# Editing a minibinder against YtcD

The target was the HTH-type transcriptional regulator YtcD, from Bacteroidota.

Target sequence: MEHPIQEKNYSTCSKHMLPVHDALEVLNGKWKLPIIISLMFGNKRFSQIAREIPNITDKMLSKELRDLETNELVKRTVYDSIPVVVEYTLTPYGHTLEPVIEVLRKWGADHRHRIMGEKVVSESPVLQD

Starting binder sequence: SLEDELRETEAMMEAFPGIIEALTEAYEHARAQGEDGKPMAEFLLDVIEGLKLVMEELKRYRAAVLEAMAQ

Folding the sequences together gives this model.
């Protein structure tokens, strides 16, 4: 029985929560979303991803990339060159997460604009000098 | 059920801080790259803010579920 949750005060949350909830369930753990976002900005080598997510260990990044490969969200490609180049990319299935992430991004951006309508943009969450 | 709703809500609330922390660290790295990192830094900042909004709504939802269960 679903009574108190359908109040008008929750309508905005419901609109944004459903796609975010589903996406985050697929991307279980703290590292998969940052990795996916990194790959949205281009094809990357292992070391490039590791630099963009500075506190992930190489062991954990390797595990996360393997999990993402197993779930068909990420593809590992080996180029026959000298030296050998290995790149990670989003698969066509991995790209289907982009609209969901974009909804989350847009909601966050709209909120930041509402809060900062009169204030300095781009400052730290802490505004003390 | 209300019990199922509570359990799922609390699981999400438990998971979000780690994700926000990891994204924040990635944001700081991207910001440090100056103009080259600016598109990624702005994208990450927006996503982080969106996740904080989801967390606030989850807190409100959890409170509503707990209140309903108490009746």
């Amino acid at each position: 029985m679903e009574h108190p949750i359908q109040e008008k005060n929750y309508s905005t949350c419901s609109k944004h929560m459903l796609p975010v909830h589903d996406a985050l369930e697929v991307l279980n753990g703290k590292w998969k979303l940052p990795i996916i976002i990194s790959l949205m900005f281009g094809n990357k080598r292992f070391s490039q991803i590791a630099r963009e997510i500075p506190n992930i260990t190489d062991k954990m990044l390797s595990k996360e990339l393997r999990d993402l490969e197993t779930n068909e969200l990420v593809k590992r490609t080996v180029y026959d060159s000298i030296p050998v180049v290995v790149e990670y990319t989003l698969t066509p299935y991995g790209h289907t997460l982009e609209p969901v992430i974009e909804v989350l991004r847009k909601w966050g951006a709209d909120h930041r604009h509402r809060i900062m309508g009169e204030k300095v943009v781009s400052e730290s969450p802490v505004l003390q000098d | 059920s209300l019990e199922d709703e509570l359990r799922e809500t609390e699981a999400m609330m438990e998971a979000f801080p780690g994700i926000i922390e990891a994204l924040t660290e990635a944001y700081e790295h991207a910001r440090a790259q100056g103009e080259d990192g600016k598109p990624m830094a702005e994208f990450l900042l927006d996503v982080i803010e969106g996740l904080k909004l989801v967390m606030e709504e989850l807190k409100r939802y959890r409170a509503a579920v707990l209140e309903a269960m108490a009746q």

All structures and binding changes described here were predicted by computation, not observed in experiments.

## Design 1: F43V

Replacing F43 in the binder's second helix with valine weakened the modelled interaction. The phenylalanine had rested against target I37, M40, F41, I101 and R105, a largely nonpolar patch. Valine reached only F41 and R105, and binder V47 also lost touch with target L104. The short, branched side chain was probably unable to cover the surface that the ring had spanned. The starting sequence remained the current lead.

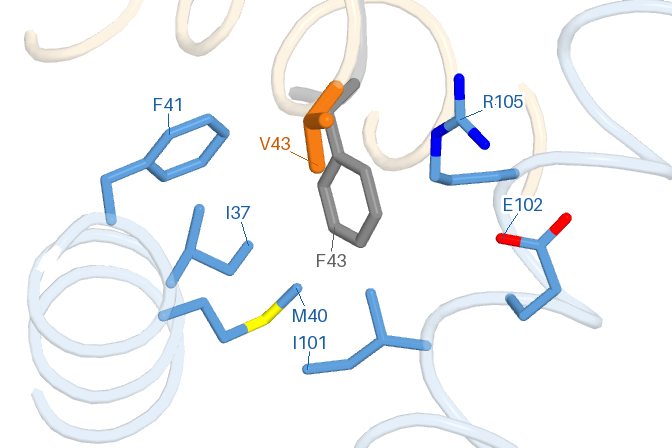
F43V beside target I37, M40, F41, I101 and R105, with the old side chain in gray, the new one in orange and target residues in blue. Here and below, any dashes link polar atoms that lie close in one sampled model; the text follows the consensus of the predictions, so the two can differ.

## Design 2: L51F

L51F, also in helix 2, scored below the current lead and was dropped. The leucine had made a hydrophobic contact with target L104. With phenylalanine, the binder could not be placed reliably, so its new contacts were unknown. A larger, rigid ring may have fitted poorly in a space that suited leucine.

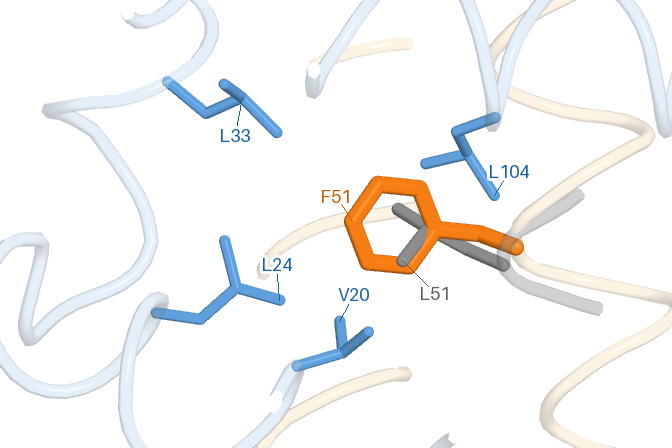
L51F with target V20, L24, L33 and L104.

## Design 3: F43V and L51V

Putting valine at both binder positions 43 and 51 gave a design that ranked worse than the current lead. The edits shortened side chains that had touched the target's I37 and F41 patch and its L104, respectively, and no dependable bound arrangement emerged. Lost hydrophobic contact was a plausible cause, but F43V had already scored lower alone, so the effect of L51V remained unclear.

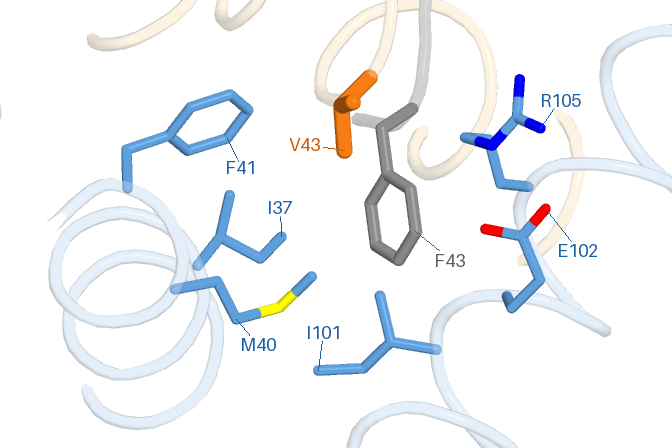
F43V, one of the paired edits, with target I37, M40, F41, I101 and R105.

## Design 4: A26G

A26G, in the binder's first helix, was predicted to be harmful and was not kept. The alanine had only grazed target E52 and P54, and the glycine design's position on the target was uncertain. Glycine removes the methyl group and makes the backbone more flexible, so either the loss of a small contact or a less stable helix could have been responsible.

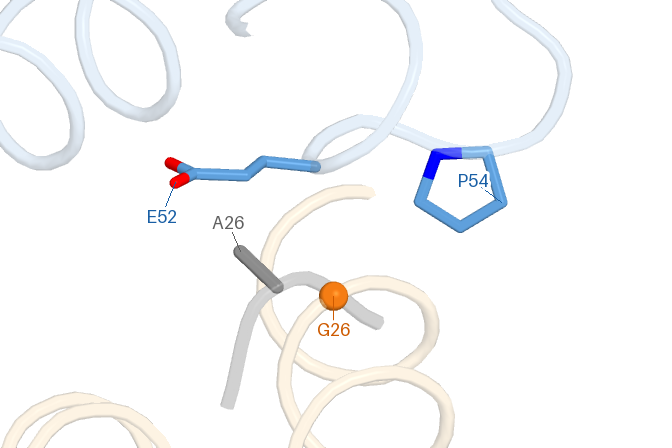
A26G next to target E52 and P54.

## Design 5: E57S

Predicted affinity fell when E57 in binder helix 2 became serine, and the current lead stood. The glutamate had lain against target W107, whereas serine made no lasting contact with the target. Although glutamate ends in a charge, its methylene groups can rest on an aromatic ring, and serine probably lacked the length to do the same.

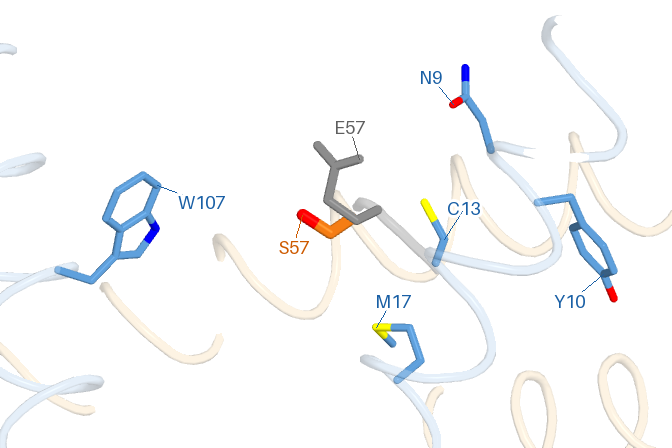
E57S with target Y10, C13, M17 and W107.

## Design 6: Y61S

Y61S, farther along helix 2, ranked worse than the current lead and was set aside. The tyrosine had made only glancing contact with target Y10, and the serine design yielded no trustworthy binding geometry. So faint an original contact did little to explain the result.

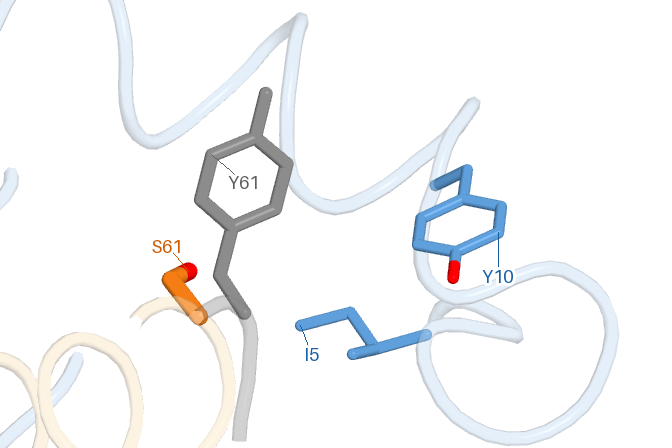
Y61S near target I5 and Y10.

## Design 7: L53S

With L53S in helix 2, the modelled interaction got weaker, so leucine stayed. It had leaned on target W107 and H111, and serine retained only H111. Elsewhere, binder A22 lost contact with target K30, and binder L58 with target M17. A small polar group seemed a poor substitute for a hydrocarbon side chain beside these aromatic rings.

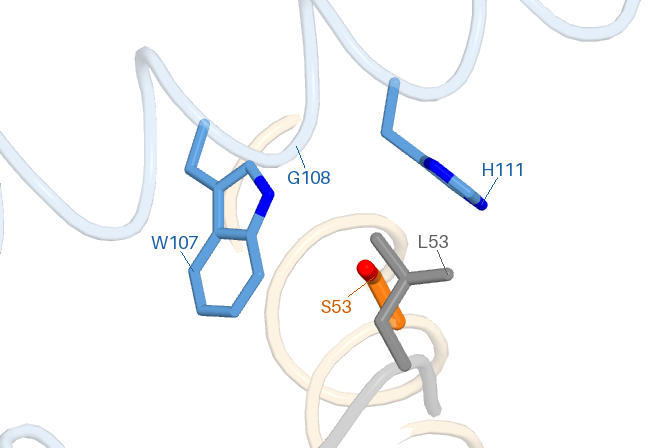
L53S with target W107, G108 and H111.

## Design 8: E25D and Y61M

Together, E25D and Y61M scored above the starting sequence, and this design became the current lead. In helix 1, the shorter aspartate kept the contact with target P54 and the hydrogen bond to target N55, although it no longer nestled against N55. In helix 2, methionine exchanged tyrosine's marginal touch on target Y10 for contact with target M17. A flexible, nonpolar side chain plausibly suited that neighbor, but neither edit was tested alone, so the gain belonged to the pair.

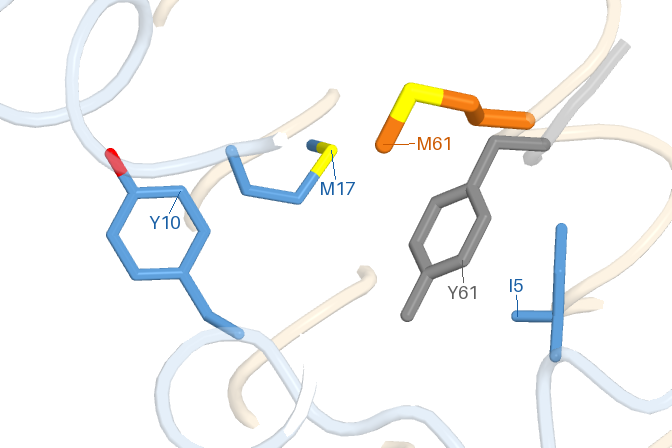
Y61M with target I5, Y10 and M17.

## Design 9: A15N

Adding A15N in helix 1 raised predicted affinity, and the edit was carried forward. Neither alanine nor asparagine held a consistent target contact in this comparison. The differences lay elsewhere: binder E49 gained a hydrogen bond to target H111, while binder M40 lost contact with target E52. Nothing at the edited position directly accounted for the improvement.

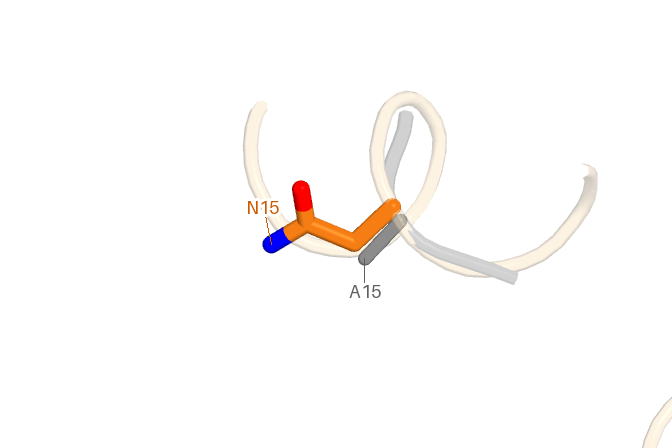
A15N, with no target residue near enough to be drawn.

## Design 10: F16R

F16R in helix 1 scored far below the current lead and was rejected. Phenylalanine had covered target L24. Arginine gave up that contact and formed a hydrogen bond to target H21, while binder V54 picked up a contact with target M17. These additions apparently could not offset the cost of replacing a hydrophobic partner for L24 with a charged one.

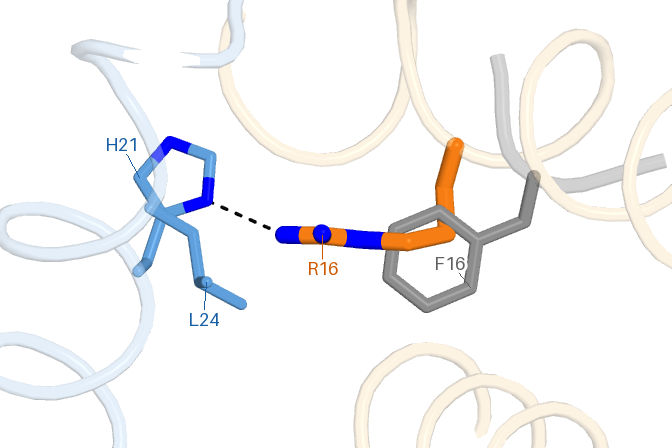
F16R beside target H21 and L24.

## Design 11: L23Y

Predicted affinity fell sharply with L23Y, another helix 1 edit, and the current lead was retained. Leucine had sat against the nonpolar ring of target P34. The tyrosine design could not be positioned with any certainty. Its longer ring and polar hydroxyl may have been hard to accommodate there, though no specific clash could be established.

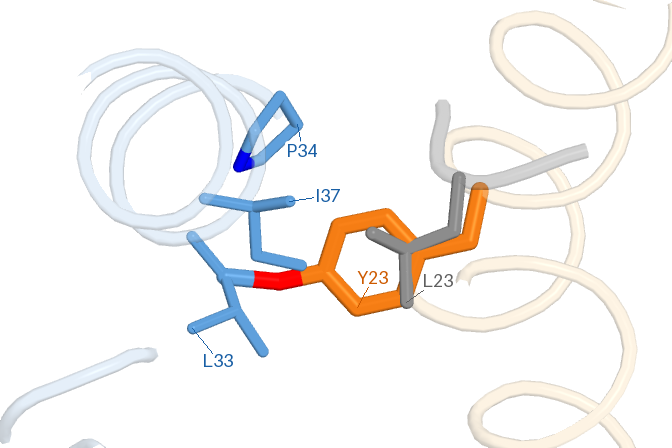
L23Y with target L33, P34 and I37.

## Design 12: F43V on the current lead

Tried again alongside the retained A15N, E25D and Y61M, F43V ranked far worse than the current lead. As before, valine kept target F41 and R105 but lost I37, M40 and I101. Nearby, binder L45, D46 and V47 lost their contacts with target R112, A109 and R105, respectively, although binder M40 regained target E52. The phenylalanine, which stayed, appeared to help seat this whole stretch of helix 2.

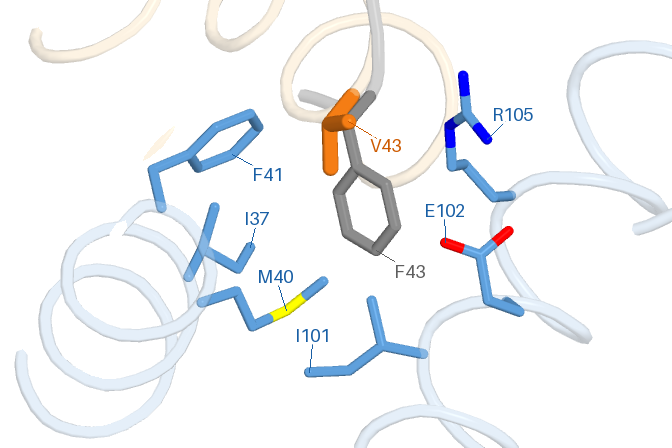
F43V among target I37, M40, F41, I101 and R105.

## Design 13: A26W

A26W strengthened the modelled interaction and joined the current lead. Where alanine had merely brushed target E52 and P54, tryptophan lay against P34, I37, S38, E52, I53 and P54, and formed a hydrogen bond to the E52 backbone. Its neighbors gave up some packing: binder D25 with target P54, and binder H29 with target R51 and E52.

The indole ring offers both a broad surface and an NH donor, and it probably filled space that alanine had left empty. This reading also fitted the lower rank of glycine at the same position.

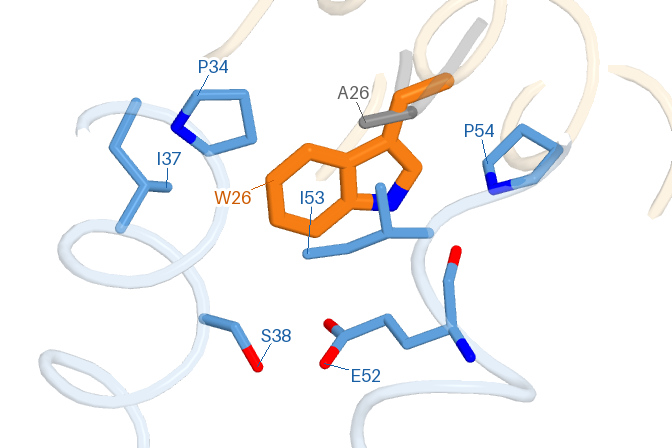
A26W with target P34, I37, S38, E52, I53 and P54.

## Design 14: F16L

F16L was predicted to be helpful, and the design became the current lead. Leucine preserved the contact with target L24, and binder L51 now reached L24 as well. The smaller side chain may have let both binder helices close around that residue. Taken with F16R, this suggested that position 16 needed nonpolar character but not an aromatic ring.

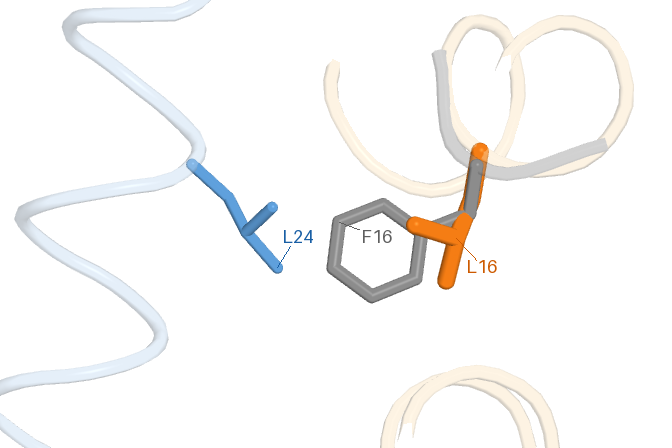
F16L next to target L24.

## Design 15: E5S

E5S, near the start of helix 1, left predicted affinity essentially unchanged and was not adopted. Neither glutamate nor serine engaged the target in a sustained way. The position seemed to lie outside the working interface, where losing a negative charge mattered little.

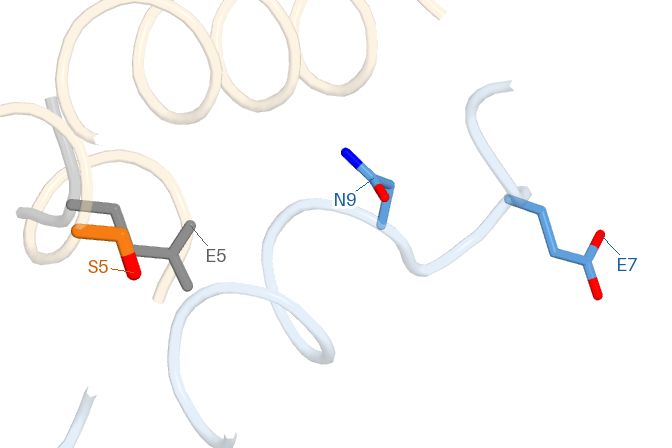
E5S with target E7 and N9.

## Design 16: M12Q and H29K

The helix 1 pair M12Q and H29K scored about level with the current lead, which stayed in place. Methionine had touched target H21 and E25, whereas glutamine made a hydrogen bond to the H21 backbone. Lysine reproduced histidine's hydrogen bond to the target R51 backbone and its contact with P54.

Elsewhere, binder E57 gained a hydrogen bond to target H21, while binder V54 and M61 parted from target M17 and H21, respectively. Polar gains may have balanced lost packing, but the edits' separate effects were unknown.

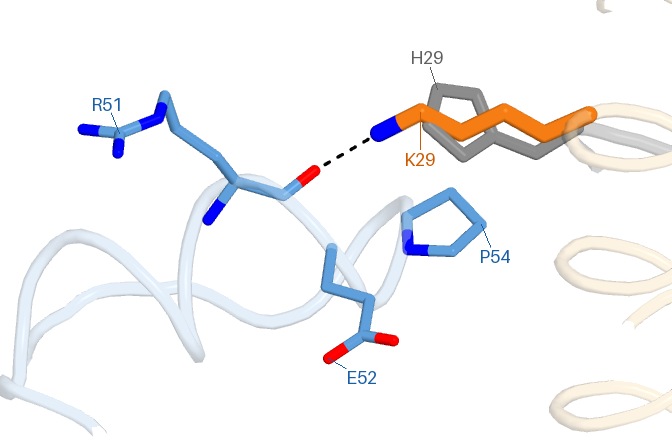
H29K beside target R51, E52 and P54.

## Design 17: V47I

V47I in helix 2 was predicted to be harmless but brought no clear gain, so valine remained. Isoleucine kept the contact with target R105 and, being a carbon larger, also reached L104. Binder E57 gained a hydrogen bond to target H21, and binder V54 lost target M17. There seemed to be room for the extra bulk, with little net benefit from using it.

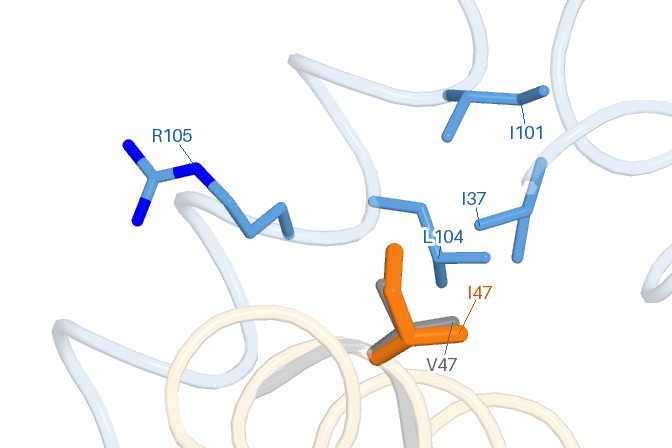
V47I with target I37, I101, L104 and R105.

## Design 18: E5R and D46N

Combining E5R with D46N made little difference to the modelled interaction, and neither edit was kept. Binder position 5 still had no stable partner. In helix 2, D46 had formed salt bridges with target R105 and R112. Neutral asparagine replaced these with a hydrogen bond to R112 while staying against R105 and A109. Binder V54 lost target M17, and binder M61 lost target H21. The salt bridges appeared dispensable here, although compensation by E5R could not be excluded.

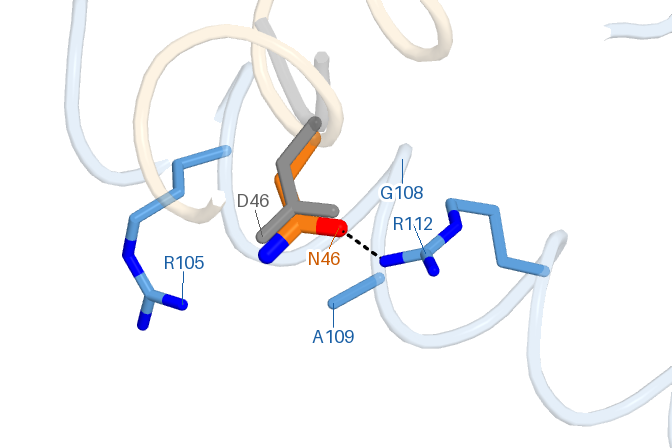
D46N with target R105, G108, A109 and R112.

## Design 19: V54I

V54I in helix 2 ranked about the same as the current lead and was not carried forward. Valine had touched target M17, and isoleucine added V20 and W107. Binder L2 and A68 also came into contact with target Y10. However, binder N15, which by this stage lay against target G29 and hydrogen-bonded to its backbone, lost both interactions. The gains and losses may have cancelled out.

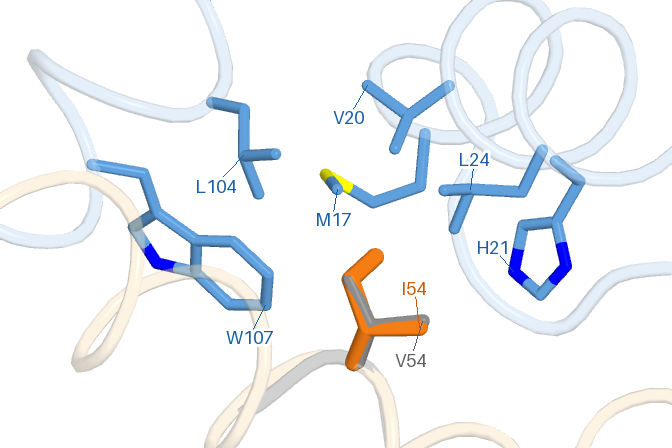
V54I with target M17, V20, L24 and W107.

## The best design

Design 14 was the best overall, carrying A15N, F16L, E25D, A26W and Y61M. It ranked far better than the starting binder, and its interface was predicted with confidence.

Final binder sequence: SLEDELRETEAMMENLPGIIEALTDWYEHARAQGEDGKPMAEFLLDVIEGLKLVMEELKRMRAAVLEAMAQ

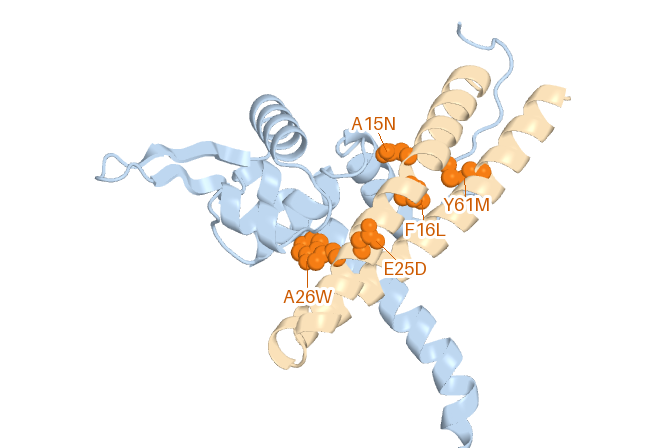
The whole final complex, with the target in pale blue, the binder in pale orange and the side chains changed from the start as orange spheres.

## What YtcD wants from a binder

The predictions favored two helices with nonpolar side chains sized to each part of the target. On binder helix 1, they favored tryptophan at 26, spanning the target's P34 to S38 and E52 to P54 segments. Leucine did better than the aromatic alternatives tried at 16, against target L24, and at 23, against target P34.

On binder helix 2, they favored phenylalanine at 43 for the target's I37, F41 and I101 patch, leucine at 51 for target L24 and L104, and leucine at 53 for target W107 and H111. Methionine at 61, finally lying against target H21, was favored jointly with aspartate at 25, which hydrogen-bonded to target N55.

Among the binder's other polar residues, the predictions preferred asparagine to alanine at 15, beside target N28 and G29 in the final complex, and glutamate to serine at 57. They were largely indifferent to serine at 5, isoleucine at 47 or 54, and the pairs M12Q with H29K and E5R with D46N.

The binder edits to avoid most, by these predictions, were arginine at 16, tyrosine at 23 and valine at 43. Glycine at 26, phenylalanine at 51 and serine at 53, 57 or 61 were also disfavored. Extra contacts did not always raise predicted affinity, and the rankings generally favored keeping the target's hydrophobic patches covered by side chains that fitted them.